User: The target is a bacterial Activator of Hsp90 ATPase homologue 1/2-like C-terminal domain-containing protein.

Target sequence: MQIEGRTNRVELASVEIEQELTIAAPPAHVYDCYVNGISQWWSRDWVMGGPRTTEIVIEQQPGGRLLEVWEGGGGCLWAFVQSLSPGRMISFSIPEGVMWSGAGMFRLVFADAEDGNGTVLKLSHHCFNQYSEDAHSGYVEGWTELIGRRLKEHAEDRAVDNAVRPGGTLA

Starting minibinder sequence: MKLDPYEEFALMFELKIKAIKLVRDLKKKGEPSDEEIEEFLRKLREAIEKYRAAGLSEEDLKEVARVAARRLGFDPEELERYLGL

Structure prediction before any mutation:
């Protein structure tokens, strides 16, 4: 609760999103598709720069940057790599000021499917100080499309339309 | 109304999210009726006018219309004309 003398505070809210899906490809392959292939399946509709966005880059080490790059030399920061275990997990800290998410975290876990054939991908997205019905709905819609469909399609060797860099180079 | 570049990007992205959701709702169960298409166009036009009043440029508004058109399979220029862009 706010101390007396402050009159412009807002109610704090958190958004928590947990999704899980099965992908018919080994965990190391799905991980590679995520970290090295993200521009080949990430939708151009889900970037800040729109038609100017040329790629999405993940610097694959603790403290590395997740960047959206625009033609003409600009871009925006989406997150910093908080931790990673290649082939198994990558997590990000999302700093204040990222336009599509409040400050928080985003994590992907790439686990073996129970039958040993494929990946169970677990997605967690948590943030504070950003809530509206439209923003929450946008997160759910975005992850469903981006991870639930697009990454899965790409990792299963299916064509993915309207990607940031369609037909990009294999890793 | 004057937007700084940060505000402009944020509002354009917000409007894109609204447009994508409207398209998804329209296509949820197959081919939409003419009445459903008219309701979609009305809602999208209302959103565009709200964001124009908030200061988004005509170029930003056209980008949103193009996103919607691609997802619907519509001609982008035709949708822009329907939306007054």
């Amino acid at each position: 609760m706010q101390i007396e003398g402050r009159t412009n505070r807002v109610e704090l809210a958190s958004v928590e999103i947990e999704q899980e899906l099965t992908i018919a490809a080994p965990p190391a392959h799905v991980y590679d598709c995520y970290v090295n292939g993200i521009s080949q399946w990430w939708s151009r509709d889900w970037v800040m720069g729109g038609p100017r966005t040329t790629e999405i880059v993940i610097e694959q080490q603790p403290g590395g940057r997740l960047l959206e790059v625009w033609e003409g030399g600009g871009g925006c920061l989406w997150a910093f790599v908080q931790s990673l275990s290649p082939g198994r997990m990558i997590s990000f800290s999302i700093p204040e000021g990222v336009m599509w998410s409040g400050a928080g975290m985003f994590r992907l876990v790439f686990a073996d499917a129970e039958d040993g054939n494929g990946t169970v991908l677990k997605l967690s997205h948590h943030c504070f100080n950003q809530y509206s019905e439209d923003a929450h709905s946008g997160y759910v819609e975005g992850w469903t499309e981006l991870i639930g469909r697009r990454l899965k399609e790409h990792a299963e060797d299916r064509a993915v339309d309207n990607a940031v860099r369609p037909g990009g180079t294999l890793a | 109304m004057k937007l700084d570049p940060y505000e402009e990007f944020a509002l354009m992205f917000e409007l894109k999210i609204k447009a994508i959701k409207l398209v998804r709702d329209l296509k949820k169960k197959g081919e939409p009726s003419d009445e459903e298409i008219e309701e979609f166009l009305r809602k999208l036009r209302e959103a565009i006018e709200k964001y124009r009043a908030a200061g988004l440029s005509e170029e930003d508004l056209k980008e949103v219309a193009r996103v919607a058109a691609r997802r619907l399979g519509f001609d982008p220029e035709e949708l822009e004309r329907y939306l007054g862009l």

Reply: Every structure and effect described here is a prediction, with no binding measurements behind it.

User: What does replacing E with Y at binder position 63 do?

Reply: E63, on helix 3, rests against the target's P51. Predicted binding is improved, and this variant becomes the reference. Y63 lies against target G50 and P51 and hydrogen-bonds to the backbone of R44 and D45. Tyrosine probably suits this loop because it offers both a flat ring and a hydroxyl group.

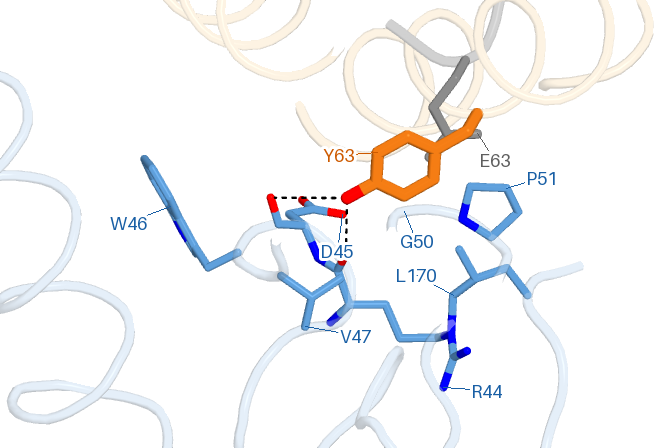
E to Y at position 63 near target R44, D45, G50 and P51, with the old side chain gray, the new one orange and target residues blue. Only one of the repeated predictions is pictured each time, with dashes for its possible hydrogen bonds; only those that persist from model to model count as bonds in the text.

User: What about F to R at position 13 with R to Q at position 70?

Reply: F13, on helix 1, contacts target M48 and M99, while R70, on helix 3, hydrogen-bonds to target N162. The variant is expected to be a much weaker binder. R13 keeps only M99, Q70 rests on target D45, and the binder's R71 loses its salt bridge to D45. A charge among methionines may be costly, though either replacement could be responsible.

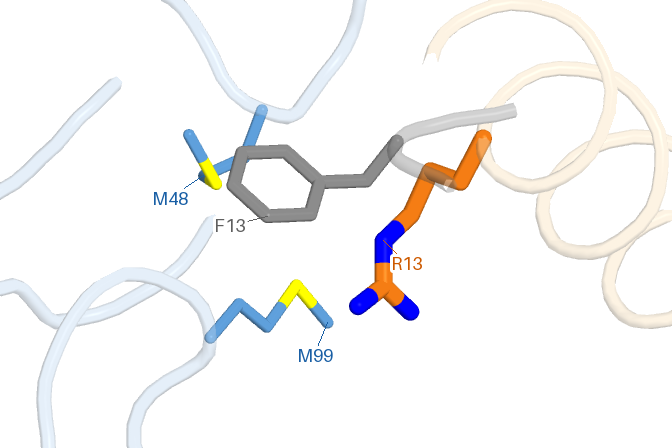
F to R at position 13, beside target M48 and M99.

User: And R to Y at position 71?

Reply: R71, on helix 3, forms salt bridges with target D45 and E145. With tyrosine there, the design is less likely to bind, by the model. Y71 still touches D45 and gains a hydrogen bond to target W46, which apparently cannot make up for the lost charge pairing.

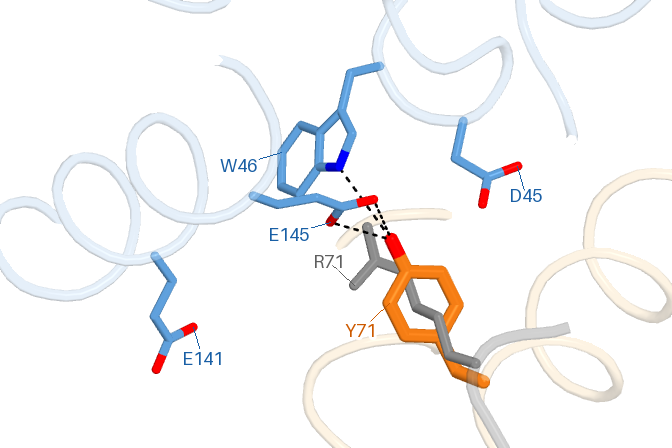
R to Y at position 71, among target D45, W46, E141 and E145.

User: How does R to K at position 71 compare with the reference?

Reply: This replaces the same arginine, which lies against target D45 as well as pairing with D45 and E145. Predicted binding is reduced. K71 keeps both salt bridges but not the packing, and the binder's R70 loses its hydrogen bond to target N162. Charge alone seems insufficient, so arginine's broad, flat tip may matter too.

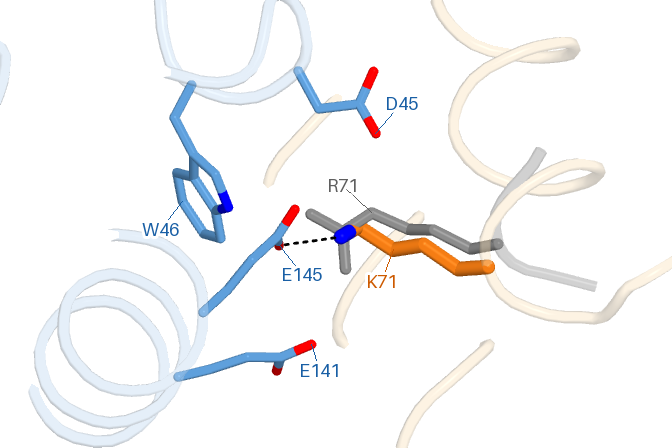
R to K at position 71, with target D45, W46, E141 and E145.

User: Take K to N at position 21 and Y to S at position 63.

Reply: K21, on helix 1, pairs with target D134, and Y63 binds the target loop at R44, D45, G50 and P51. Predicted binding is sharply reduced. N21 only grazes the target helix around D134, and S63 makes no lasting contact. Both side chains are probably too short for their old partners, though their effects cannot be separated.

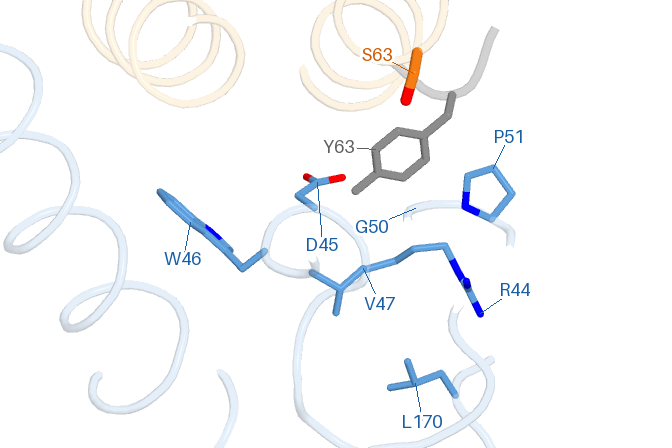
Y to S at position 63, near target R44, D45, G50 and P51.

User: What happens with A to I at position 10 and I to V at position 17?

Reply: Both sit on helix 1, where A10 brushes target M99 and I17 brushes target W46. This variant is expected to be a stronger binder and becomes the reference. Neither new residue touches the target consistently. The binder's F9 gains contact with target G49, while several contacts elsewhere disappear, so the interface does not explain the gain.

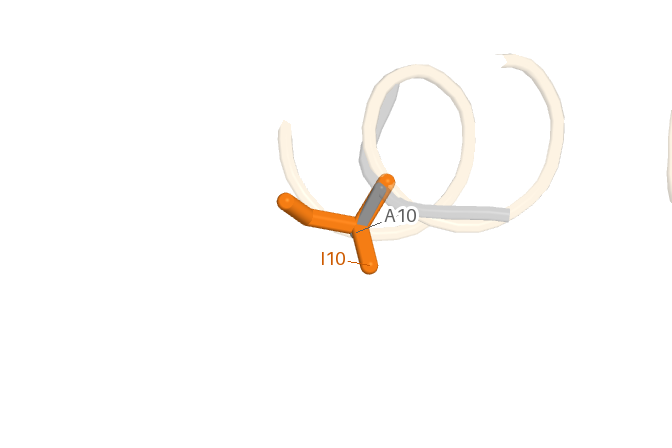
A to I at position 10, with the old binder laid onto the new pose and no target residue close enough to draw.

User: Suppose we combine F to L at position 9, K to S at position 16, D to E at position 60 and V to T at position 67.

Reply: F9 nestles against target M48, G49, W70 and M99, and K16 hydrogen-bonds to the backbone of target D45 and V47. D60 pairs with target R52, and V67 touches D45. By the model, the variant is far less likely to bind. It has no reliable placement, so its contacts are unknown. Serine's inability to match lysine's reach is one possible cause.

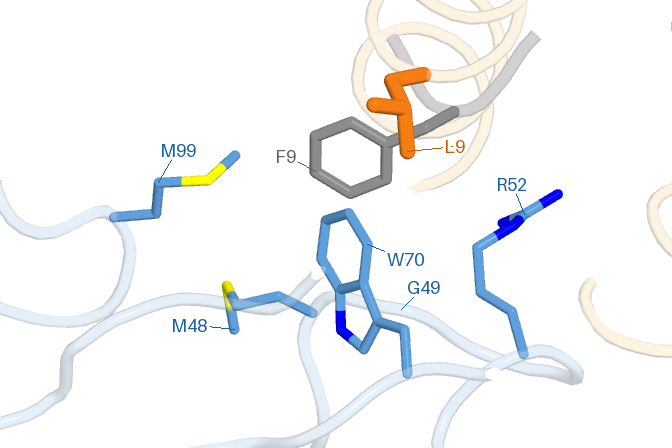
F to L at position 9, laid onto the earlier pose, with target M48, G49, R52, W70 and M99.

User: How about F to I at position 9, E to K at position 59, R to A at position 70 and R to K at position 71?

Reply: F9 occupies the patch around target W70, and E59 touches target P51. In this reference, R70 pairs with target D45, while R71 contacts target W46 and pairs with E141. A much weaker binder is expected. I9 touches target M48, R52 and W70, K71 pairs with D45, and K59 and A70 lose contact. Giving up both arginines near the acidic patch plausibly contributes.

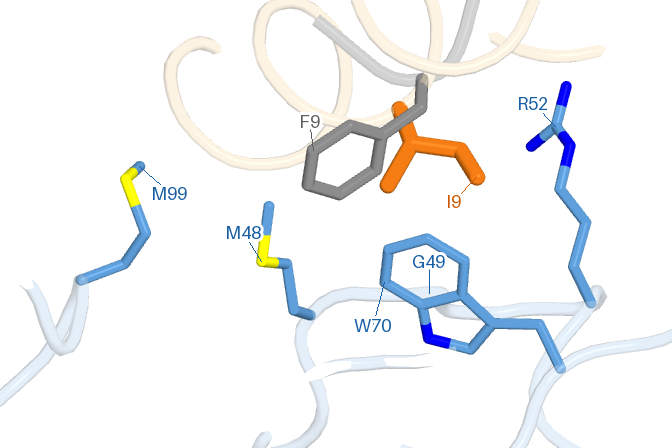
F to I at position 9, among target M48, G49, R52, W70 and M99.

User: And K to W at position 16 with R to L at position 71?

Reply: K16 bonds to the backbone of target D45 and V47, and R71 engages target W46 and E141. Predicted binding is greatly reduced. No trustworthy arrangement of the complex emerges. Both replacements put hydrophobic groups where positive charges met target oxygens, which may explain the loss.

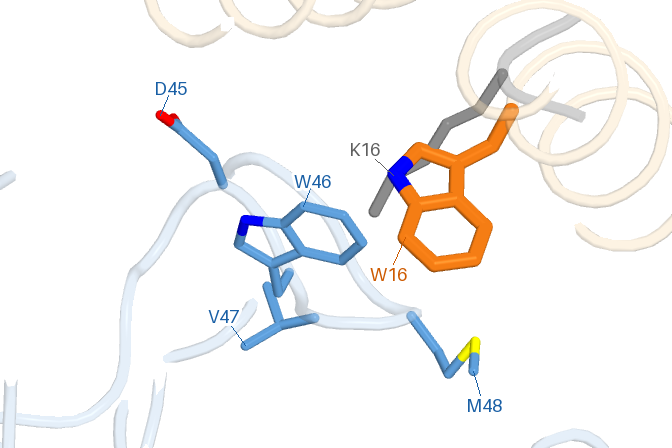
K to W at position 16, beside target D45, W46, V47 and M48.

User: Consider Y to E at position 6, F to L at position 9, M to G at position 12 and D to A at position 60.

Reply: Y6 has no stable contact, F9 meets target M48, G49, W70 and M99, M12 touches target G49, and D60 pairs with target R52. The result is more likely to bind, by the model, and becomes the reference. The binder shifts: E6 and I10 reach M99, L9 rests on W70 and M99, and F13 gains target W46 and V47. G12 and A60 make no steady contact.

Smaller side chains may let helix 1 settle differently, but no single replacement can be credited. Leucine at position 9 also appeared in a variant that fared badly, so its context evidently matters.

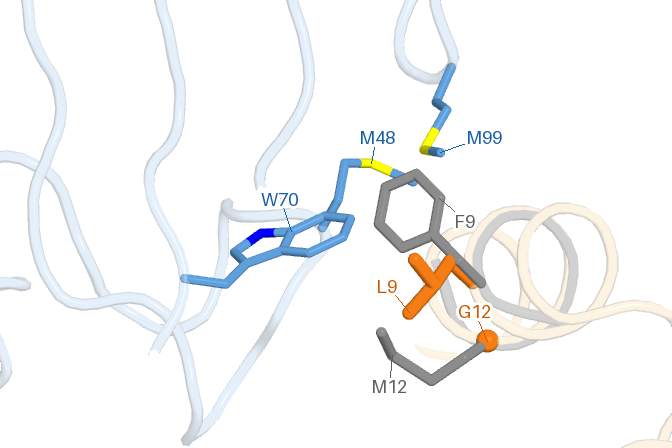
F to L at position 9 and M to G at position 12, with the old binder laid onto the new pose near target M48, W70 and M99.

User: What does F to L at position 13 do?

Reply: F13 now spans target W46, V47 and M48. With this replacement alone, predicted binding is strongly reduced. L13 keeps only M48. Being hydrophobic is apparently not enough here, and the broad ring seems necessary to cover this stretch of loop.

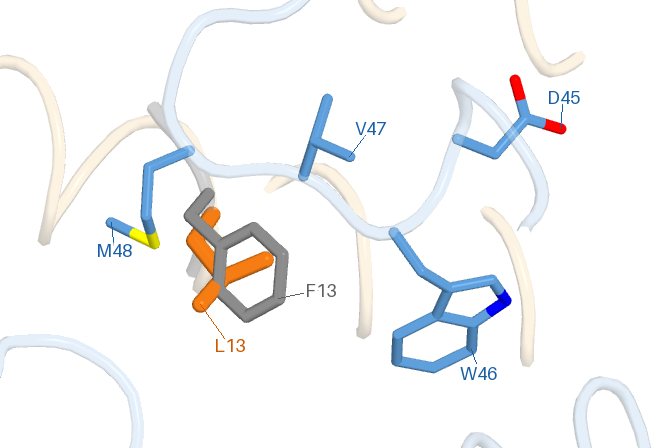
F to L at position 13, next to target D45, W46, V47 and M48.

User: What about K to R at position 16 and V to A at position 17?

Reply: K16 lies against target D45 and bonds to the backbone of D45 and V47, while V17 touches target W46. The pair is expected to give a weaker binder. R16 keeps the hydrogen bonds but loses the packing, A17 still reaches W46, and the binder's K21 lets go of target S137. A looser fit along helix 1 is a plausible reason.

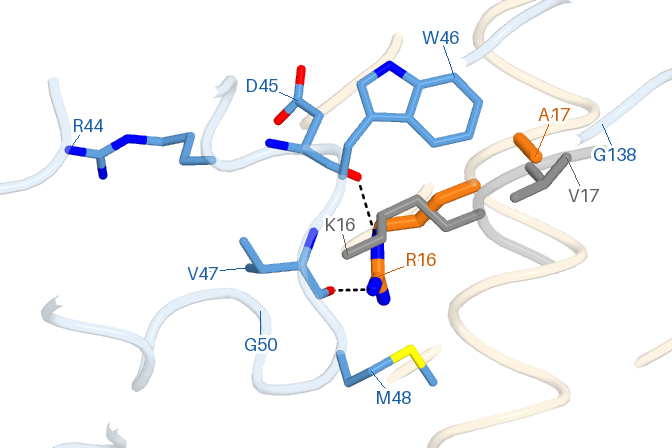
K to R at position 16 and V to A at position 17, near target D45, W46 and V47.

User: Take E to P at position 6, R to D at position 24, Y to N at position 63 and R to Q at position 70.

Reply: On the target, E6 touches M99, R24 pairs with E141, Y63 covers G50 and P51, and R70 pairs with D45 and contacts N162. The design becomes much less likely to bind, by the model. P6, N63 and Q70 all lose their hold, and D24 puts a negative charge beside E141. That repulsion probably compounds the missing contacts.

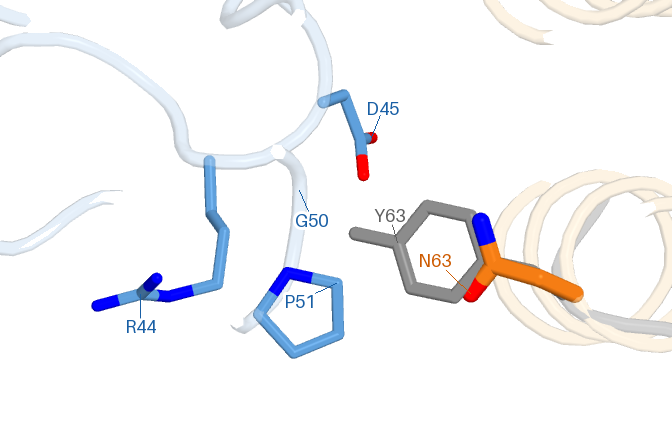
Y to N at position 63, with target R44, D45, G50 and P51.

User: How does the design fare with V to I at position 17, R to L at position 24, Y to F at position 63 and R to D at position 71?

Reply: V17 contacts target W46, and Y63 contacts target G50 and P51. R24 pairs with target E141, and R71 with target D45 and E145. Predicted binding is heavily reduced. The binder's position is too uncertain to assign contacts. Removing both arginines and adding an acid near acidic partners is a likely cause, so this says little about phenylalanine at position 63.

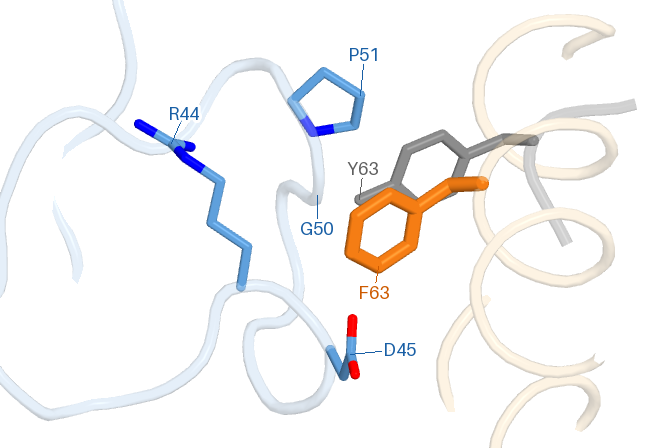
Y to F at position 63, near target R44, D45, G50 and P51.

User: And V to I at position 67 with R to N at position 71?

Reply: Both old residues rest on target D45, and R71 also forms salt bridges with D45 and E145. This variant is expected to be a far weaker binder. No dependable pose is found. Losing the arginine fits the other results at position 71, though the bulkier I67 may contribute.

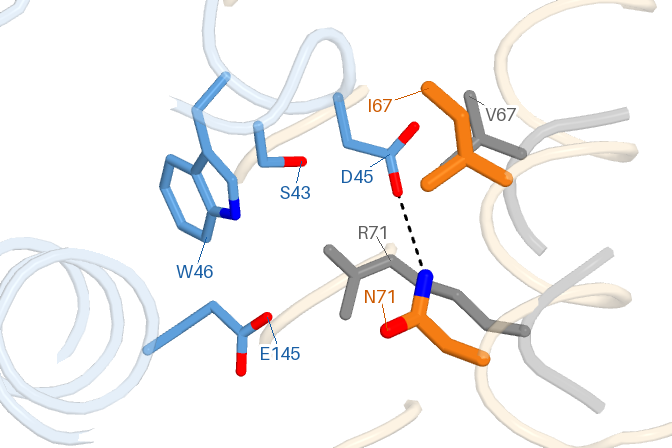
R to N at position 71 and V to I at position 67, around target S43, D45, W46 and E145.

User: Which design is best overall?

Reply: The current reference is, with greatly improved predicted binding over the start and a confidently modelled interface. It carries E6, L9, I10, G12, V17, A60 and Y63.

Final sequence: MKLDPEEELILGFELKVKAIKLVRDLKKKGEPSDEEIEEFLRKLREAIEKYRAAGLSEEALKYVARVAARRLGFDPEELERYLGL

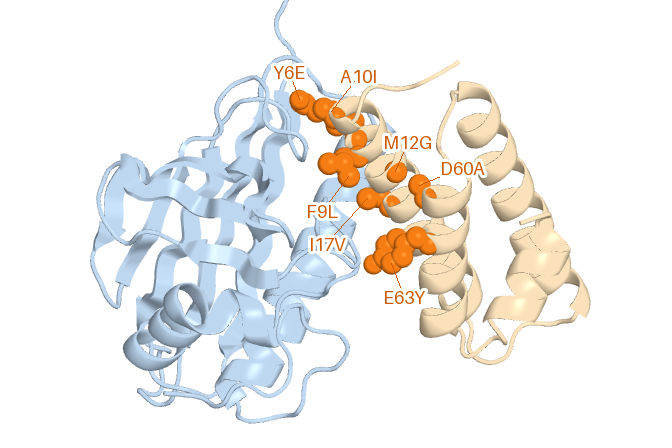
The final complex, with the target pale blue, the binder pale orange and side chains that differ from the start as orange spheres.

User: What does this target want from a binder?

Reply: The predictions favor hydrophobic cover from helix 1: phenylalanine at position 13 over target W46, V47 and M48, supported by aliphatic residues at 9, 10, 17 and 20 against target W70, M99 and W46. On helix 3, they favor tyrosine at 63 against target G50 and P51.

They also favor long, positive side chains facing the target's acids, most clearly arginine at 71 for D45 and E145. Support for R24 at target E141, R70 at target D45 and K16 at the loop backbone is less direct, since these were changed only alongside other replacements.

By the model, it is best to avoid shrinking the rings at 13 and 63, placing acids opposite the acidic patch, or assuming lysine can stand in for arginine at 71.